Our starting design is a helical minibinder of 82 residues, set against a DUF2017 family protein from Mycetocola.

The target sequence: MSVSIGAVHLDQNGFTLLLEEHERAILSDLAVQLIEVLEDPTDPVSERLYPDAYPEDAEASAEFRRLTRGDLDDARIHGARLLADTIPADPAPALSRADAETVMRALGDLRQVLAERLSITTQTPEADPEEPLTGLYDWLGYIQESLVLALVRGDEESGRLAKS

The starting binder: MSLSKKERREIKLEIMKEFMKELYPLIIKYGKKSGNSEKYEELLEEAEEIIDDLDDLDEDELLDSFVKLVKILIKIVFKRNR

The two are predicted to dock like this:
């Protein structure tokens, strides 16, 4: 099995990101910045990352967050670190299925940070500040979608092989 | 009437320079909204130096400077809410 799906190559060795040198430099920097954001518990992105589990019960939602947040923060930081370590490697490593899922989630976390910052920017009274920041957001979405599709394709191949 | 490889390359470089010039006002705008003025002051100076030297850069230097400018914007944007 060997197939490229958008920004991802899938073969017998795993999932490989297909990024140009300058794209890798930018994504690596984003991953490092994500770690710093996640290490700050006062960052307003927290409301996007930890929405109310019980929307009609603020007390239950706060208790759920109190009980789960430390472990969830640790998992997100681990994912951001995996992404930061993976991107600079030459040659680009083939990721296991578990690591590809972790990277996919880290890309989602990056997109949540950008969405939070874009919302603050659009709330200021001036023309949409969009093009470079929206471009980063969409680009990360493209990579993430490529991983999602590749993960689905990998599961279909595993299911096919398990039936034989 | 088709463009030569040299003419296409020159057009791409000019487009990249114009895009970098669009990044600079955003860096200034977001840098002024920061609560960490000392750190952003250094980043703003770095961005200004990149823009001032823009027309003197060859293709490889221009790409390196583009990455640096995007990294400055990312850093300011990611930190401006603290």
């Amino acid at each position: 099995m060997s197939v490229s799906i958008g920004a991802v190559h899938l073969d017998q060795n795993g999932f490989t990101l297909l990024l140009e040198e300058h794209e890798r430099a930018i994504l690596s920097d984003l991953a490092v910045q994500l770690i710093e954001v996640l290490e700050d518990p006062t960052d307003p992105v927290s409301e996007r990352l930890y929405p109310d589990a019980y929307p009609e019960d603020a007390e239950a939602s706060a208790e759920f967050r109190r009980l789960t947040r430390g472990d969830l923060d640790d998992a997100r930081i681990h994912g951001a670190r995996l992404l930061a370590d993976t991107i600079p490697a030459d040659p680009a490593p083939a990721l296991s299925r578990a690591d590809a899922e972790t990277v996919m989630r880290a890309l989602g976390d990056l997109r949540q940070v950008l969405a939070e910052r874009l919302s603050i920017t659009t709330q200021t009274p001036e023309a949409d500040p969009e093009e470079p920041l929206t471009g980063l957001y969409d680009w990360l979405g493209y990579i993430q979608e490529s991983l999602v599709l590749a993960l689905v394709r990998g599961d279909e191949e595993s299911g096919r092989l398990a039936k034989s | 009437m088709s463009l030569s490889k040299k003419e296409r390359r020159e057009i791409k470089l000019e487009i990249m320079k114009e895009f970098m010039k669009e990044l600079y006002p955003l860096i200034i705008k977001y840098g002024k909204k920061s609560g960490n003025s000392e750190k952003y002051e250094e980043l703003l100076e770095e961005a200004e130096e990149i823009i001032d030297d823009l027309d003197d850069l060859d293709e490889d230097e221009l790409l390196d400077s583009f990455v640096k400018l995007v990294k400055i914007l990312i850093k300011i944007v990611f930190k401006r809410n603290r």

The binder leans on its first and third helices. In the third, Ile74 and Phe78 settle against a largely hydrophobic surface, with Phe78 reaching the target's Leu30, Val37, Leu110 and Leu114. The first helix lies over the target's Pro132 and Leu133. All the structures and binding effects we discuss come from computer prediction, with no laboratory measurement behind them. Each round changes the binder and compares it with the baseline, the best design so far.

We begin with lysine 79 to histidine. The lysine, on the third helix, forms a salt bridge with the target's Glu36. Predicted affinity rises, and this becomes the baseline. His79 hydrogen bonds to the target's Gln33 and Glu36, and its ring rests against the glutamate. A compact ring may suit this polar edge better than a long, flexible chain.

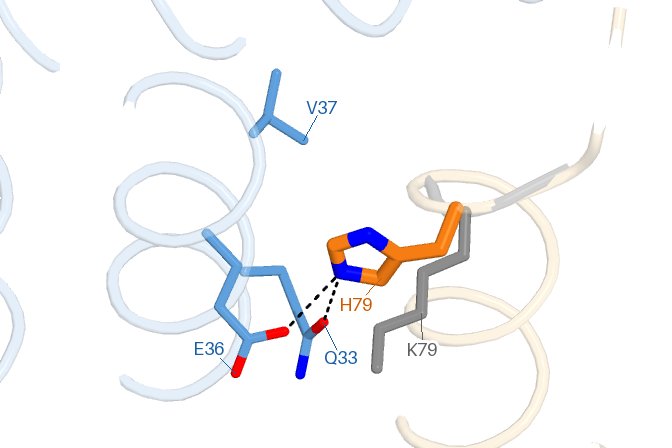
Lysine 79 to histidine beside the target's Gln33, Glu36 and Val37, with the old side chain gray, the new one orange and target residues blue. These views use one predicted model apiece and draw its polar contacts as dashes; the text counts only contacts that most of the models share.

Round two combines leucine 26 to methionine with valine 77 to phenylalanine. The leucine touches the target's Pro132; the valine sits against its Arg117 and Leu133, with a backbone hydrogen bond to the arginine. Predicted affinity falls sharply, and both changes are dropped. Met26 still meets Pro132, while Phe77 reaches the target's Leu118 but loses the hydrogen bond. The ring may be too bulky here, though we cannot separate the two effects.

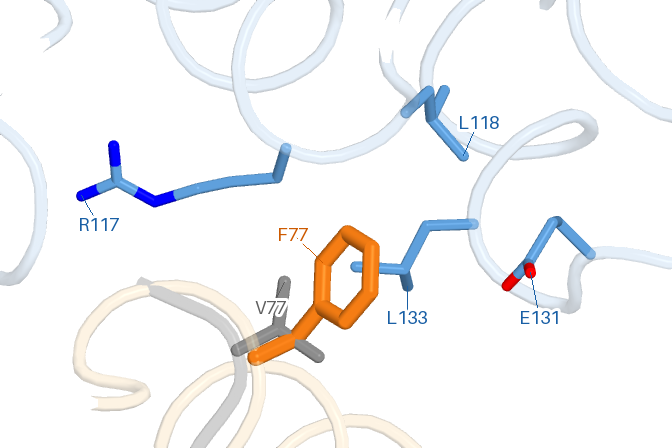
Valine 77 to phenylalanine near the target's Arg117, Leu118, Glu131 and Leu133.

Next come phenylalanine 19 to isoleucine and valine 70 to isoleucine, at positions touching the target's Pro132 and Ile26 respectively. The result is level in silico, so the baseline stays. Ile19 has no lasting contact with the target, and Ile70 finds the same partner as the valine. The phenylalanine's contact may be dispensable.

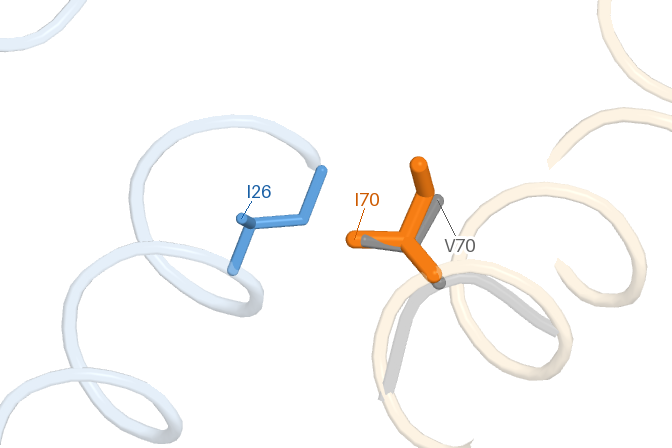
Valine 70 to isoleucine beside the target's Ile26.

Round four takes glutamate 22 to lysine, in the first helix, and asparagine 81 to tyrosine, in the tail. Neither old residue holds a steady contact in the baseline. The pair outperforms it in silico and is carried forward. Lys22 lies against the target's Glu130, while Tyr81 packs against its Pro44, Glu116 and Arg117 and hydrogen bonds to Glu116. A positive charge near an acidic loop and a ring that extends the interface could each help.

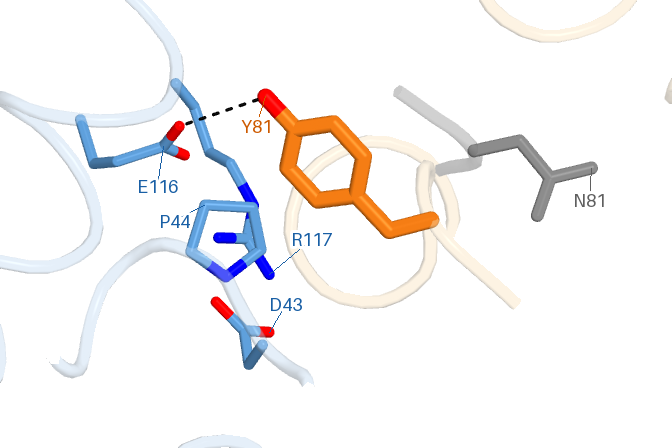
Asparagine 81 to tyrosine among the target's Asp43, Pro44, Glu116 and Arg117.

Now we try leucine 26 to arginine, phenylalanine 66 to histidine and phenylalanine 78 to tryptophan. Leu26 covers the target's Pro132, Phe66 its His22 and Ile26, and Phe78 fills the hydrophobic pocket. This design underperforms badly in silico and is discarded. The prediction cannot place it reliably on the target, so we have no new contacts to read. An overfilled pocket and polar groups on greasy surfaces are both possible causes.

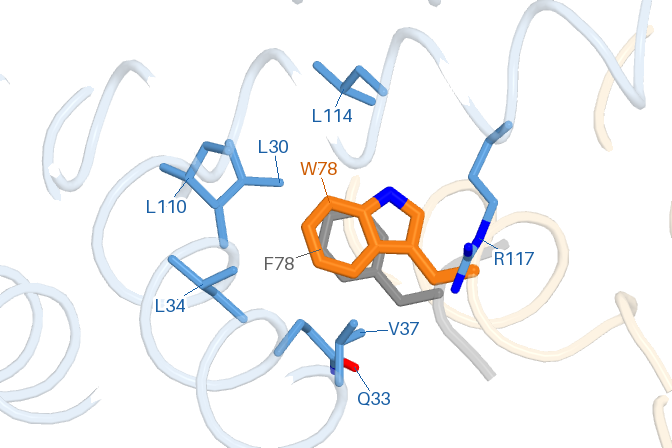
Phenylalanine 78 to tryptophan, with the target's Leu30, Val37, Leu110 and Leu114.

Round six visits the chain's ends, with serine 2 to asparagine and arginine 82 to serine. Ser2 makes no regular contact, whereas Arg82 forms salt bridges with the target's Glu36 and Asp40. Predicted affinity holds steady, and we keep the baseline. Neither new residue engages the target. Salt bridges from a mobile chain end probably contribute little, since water competes for the charges.

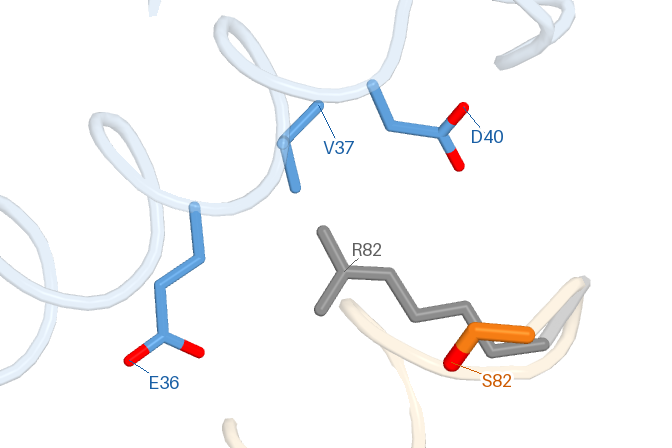
Arginine 82 to serine near the target's Glu36, Val37 and Asp40.

Then we have tyrosine 30 to histidine with phenylalanine 78 to methionine. The tyrosine rests on the target's Leu133, and the phenylalanine occupies the pocket. Predicted affinity falls, and neither is kept. His30 touches the target's Thr121 instead. Met78 keeps the backbone hydrogen bond to the target's Arg117 but no longer reaches its Leu30, Leu110 or Leu114. An underfilled pocket is a plausible reason, although the histidine may share the cost.

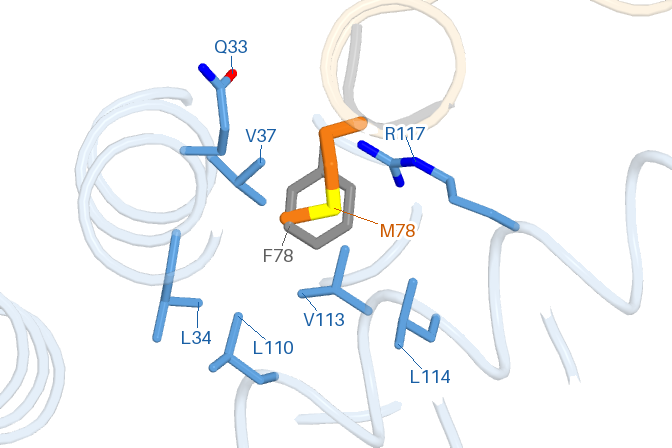
Phenylalanine 78 to methionine among the target's Leu30-side pocket residues Val37, Leu110, Val113 and Leu114.

Round eight pairs leucine 26 to tyrosine, over the target's Pro132, with leucine 63 to glutamine, which only grazes its His22. In silico it is a tie, and the baseline stands. Tyr26 spreads along the target's Glu130, Glu131 and Pro132 and hydrogen bonds to its Asp128; Gln63 stays marginal. Meanwhile the binder's Phe19 and Ile74 give up some packing, so gains and losses may cancel.

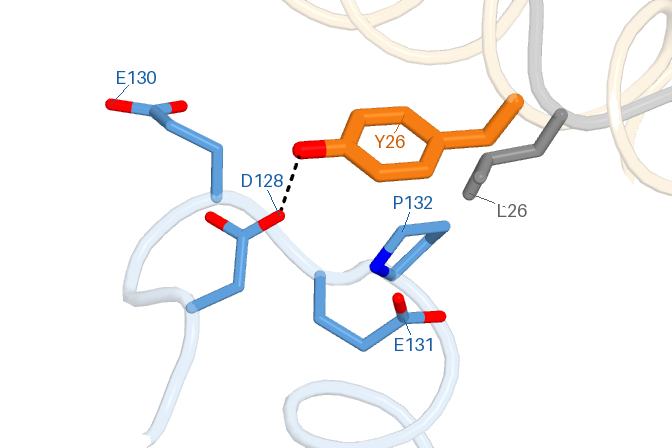
Leucine 26 to tyrosine along the target's Asp128, Glu130, Glu131 and Pro132.

Consider valine 70 to serine with lysine 75 to histidine. The valine contacts the target's Ile26, and the lysine just brushes its Gln33. Predicted affinity is essentially unchanged, and we adopt neither. Each replacement keeps its predecessor's partner. With serine and isoleucine both tolerated at 70, the valine seems to supply little there.

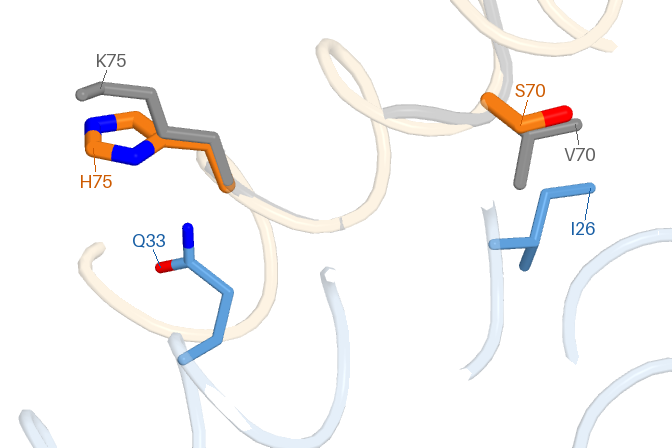
Valine 70 to serine and lysine 75 to histidine, with the target's Ile26 and Gln33.

Round ten makes phenylalanine 19 to methionine and histidine 79 to alanine. Phe19 lies on the target's Pro132, and His79 hydrogen bonds to its Gln33 and Glu36. Predicted affinity rises, giving us a new baseline. Met19 keeps the proline contact, Ala79 has no steady partner, and the neighboring Phe78 now also reaches the target's Leu34. The histidine's hydrogen bonds appear expendable. Alanine's preference for helices or methionine's adaptable shape may improve the fit.

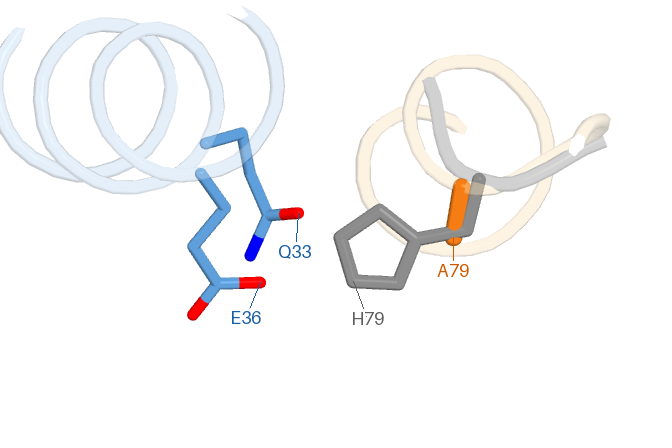
Histidine 79 to alanine beside the target's Gln33 and Glu36.

Along the third helix we try valine 67 to threonine, lysine 71 to isoleucine and alanine 79 to histidine. Val67 touches the target's His22, Lys71 its Ala25 and Asp29, and Ala79 nothing consistently. The trio underperforms in silico and is set aside. Thr67 makes only glancing contact, Ile71 keeps just Asp29, and His79 does not recover its hydrogen bonds. Phe78 also slips from the target's Leu34 and Val37, suggesting the helix sits less snugly.

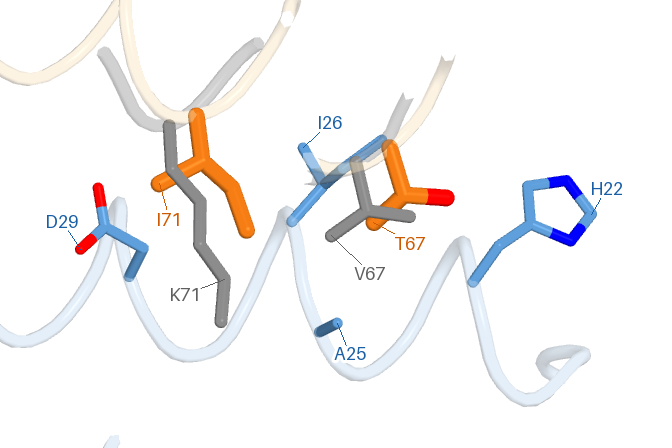
Lysine 71 to isoleucine and valine 67 to threonine, facing the target's His22, Ala25, Ile26 and Asp29.

Round twelve is a single change, arginine 80 to proline, at a tail position that skims the target's Arg117. Predicted affinity falls, so the arginine stays. Pro80 makes only faint contacts, and next door Tyr81 loses its hold on the target's Glu116. Proline restricts the backbone and probably steers the tyrosine out of place.

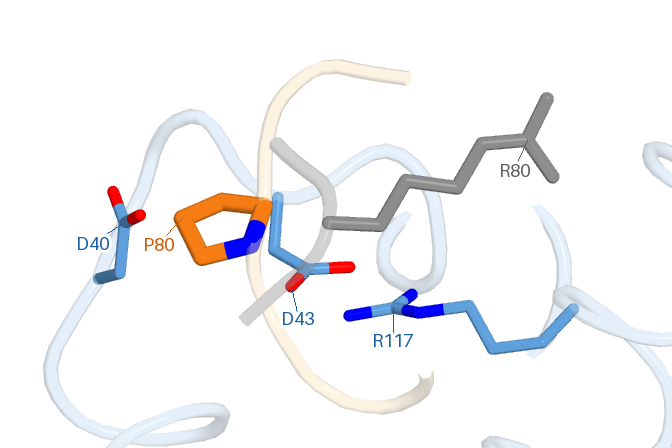
Arginine 80 to proline near the target's Asp40, Asp43 and Arg117.

Next are tyrosine 30 to isoleucine, leucine 73 to methionine and arginine 82 to tyrosine. Tyr30 hydrogen bonds to the target's Glu130 and, like Leu73, touches its Leu133; Arg82 pairs with its Glu36. We see a steep fall in predicted affinity and retain the baseline. The binder shifts on the target. Ile30 loses contact, Met73 stays on Leu133, and Tyr82 lands on the target's Pro44. Losing Tyr30 may unseat the first helix, but no round tests that alone.

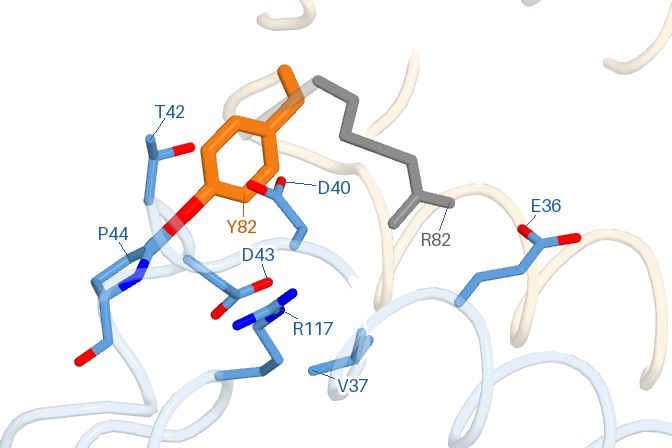
Arginine 82 to tyrosine near the target's Glu36, Asp40 and Pro44.

Round fourteen brings leucine 26 to asparagine, lysine 29 to alanine and valine 70 to tryptophan. Leu26 spans the target's Glu130, Pro132 and Leu133, Lys29 forms a salt bridge with Glu130, and Val70 touches the target's Ile26. This design outperforms the baseline in silico and replaces it. Asn26 keeps only Pro132 and Ala29 lets go, but Trp70 stretches across the target's Ile26, Pro132 and Leu136. The binder's Lys12 and Met16 also pick up the target's Glu20 and His22. The large ring may fill space that smaller residues left open, though the credit belongs to the set.

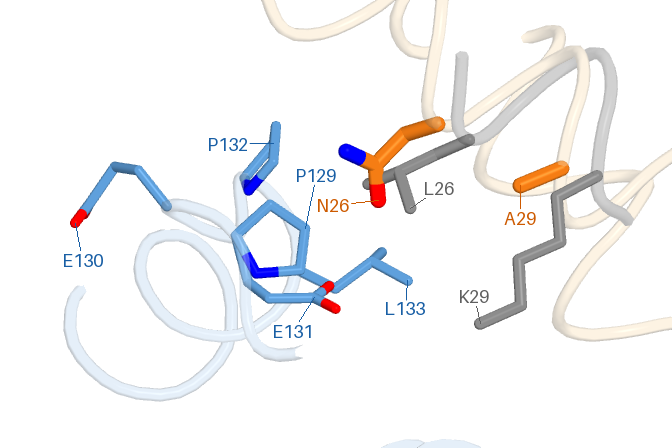
Leucine 26 to asparagine and lysine 29 to alanine beside the target's Glu130, Glu131, Pro132 and Leu133.

Now lysine 71 to isoleucine comes by itself, where the lysine lies against the target's Asp29. Predicted affinity falls a long way, and the lysine remains. Ile71 still touches the aspartate, but the binder's Lys12, Met16 and Met19 lose their contacts. A greasy, branched side chain probably suits this acidic neighbor poorly, and the disturbance seems to reach the first helix.

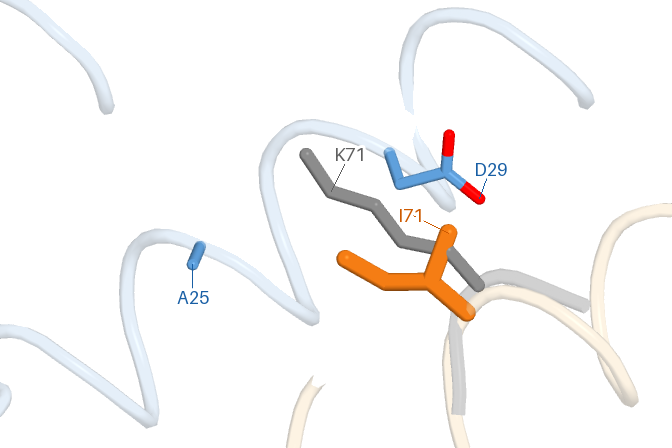
Lysine 71 to isoleucine beside the target's Ala25 and Asp29.

Round sixteen joins leucine 23 to isoleucine, lysine 71 to isoleucine and valine 77 to alanine. The old residues touch, in order, the target's Pro132, its Asp29, and its Arg117 and Leu133. The design underperforms by a wide margin in silico and is not adopted. Both isoleucines keep their partners, while Ala77 retains the backbone hydrogen bond but loses the packing. Since Ile71 alone is so costly, we cannot judge the other two.

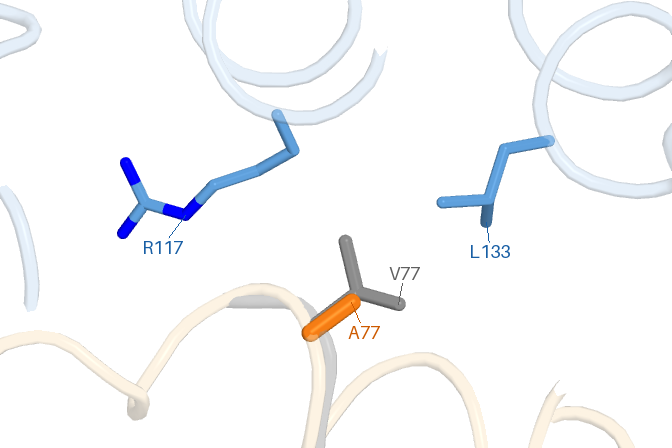
Valine 77 to alanine near the target's Arg117 and Leu133.

The best design is therefore the one from round fourteen, which far outperforms the start in silico and has a confidently predicted interface. It carries Met19, Lys22, Asn26, Ala29, Trp70, Ala79 and Tyr81.

Its sequence: MSLSKKERREIKLEIMKEMMKKLYPNIIAYGKKSGNSEKYEELLEEAEEIIDDLDDLDEDELLDSFVKLWKILIKIVFARYR

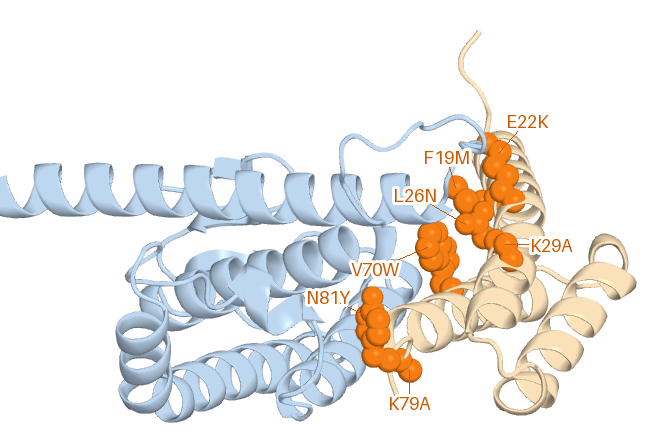
The final complex, with the target pale blue, the binder pale orange and side chains that differ from the start as orange spheres.

So what does this target want? The predictions favor a hydrophobic face on the binder's third helix: phenylalanine at 78 in the leucine-lined pocket, Ile74 beside it, a modest valine at 77 against the target's Arg117, and tryptophan at 70 bridging its Ile26 and Pro132. Around that face, they favor lysine at 71 by the target's Asp29, a small residue at 79 and tyrosine at 81. On the first helix, they favor Met19 and Leu23 over the target's Pro132, Lys22 near its acidic loop and Tyr30 on its Leu133. Many of these preferences rest on grouped changes.

The clearest things to avoid are isoleucine at 71 and proline at 80, each of which lowers predicted affinity alone. Every design that replaces Tyr30, Val77 or Phe78 also underperforms in silico, though always with other changes present. Polar contacts at 79 and 82 look negotiable, and the predictions favor preserving the central packing ahead of them.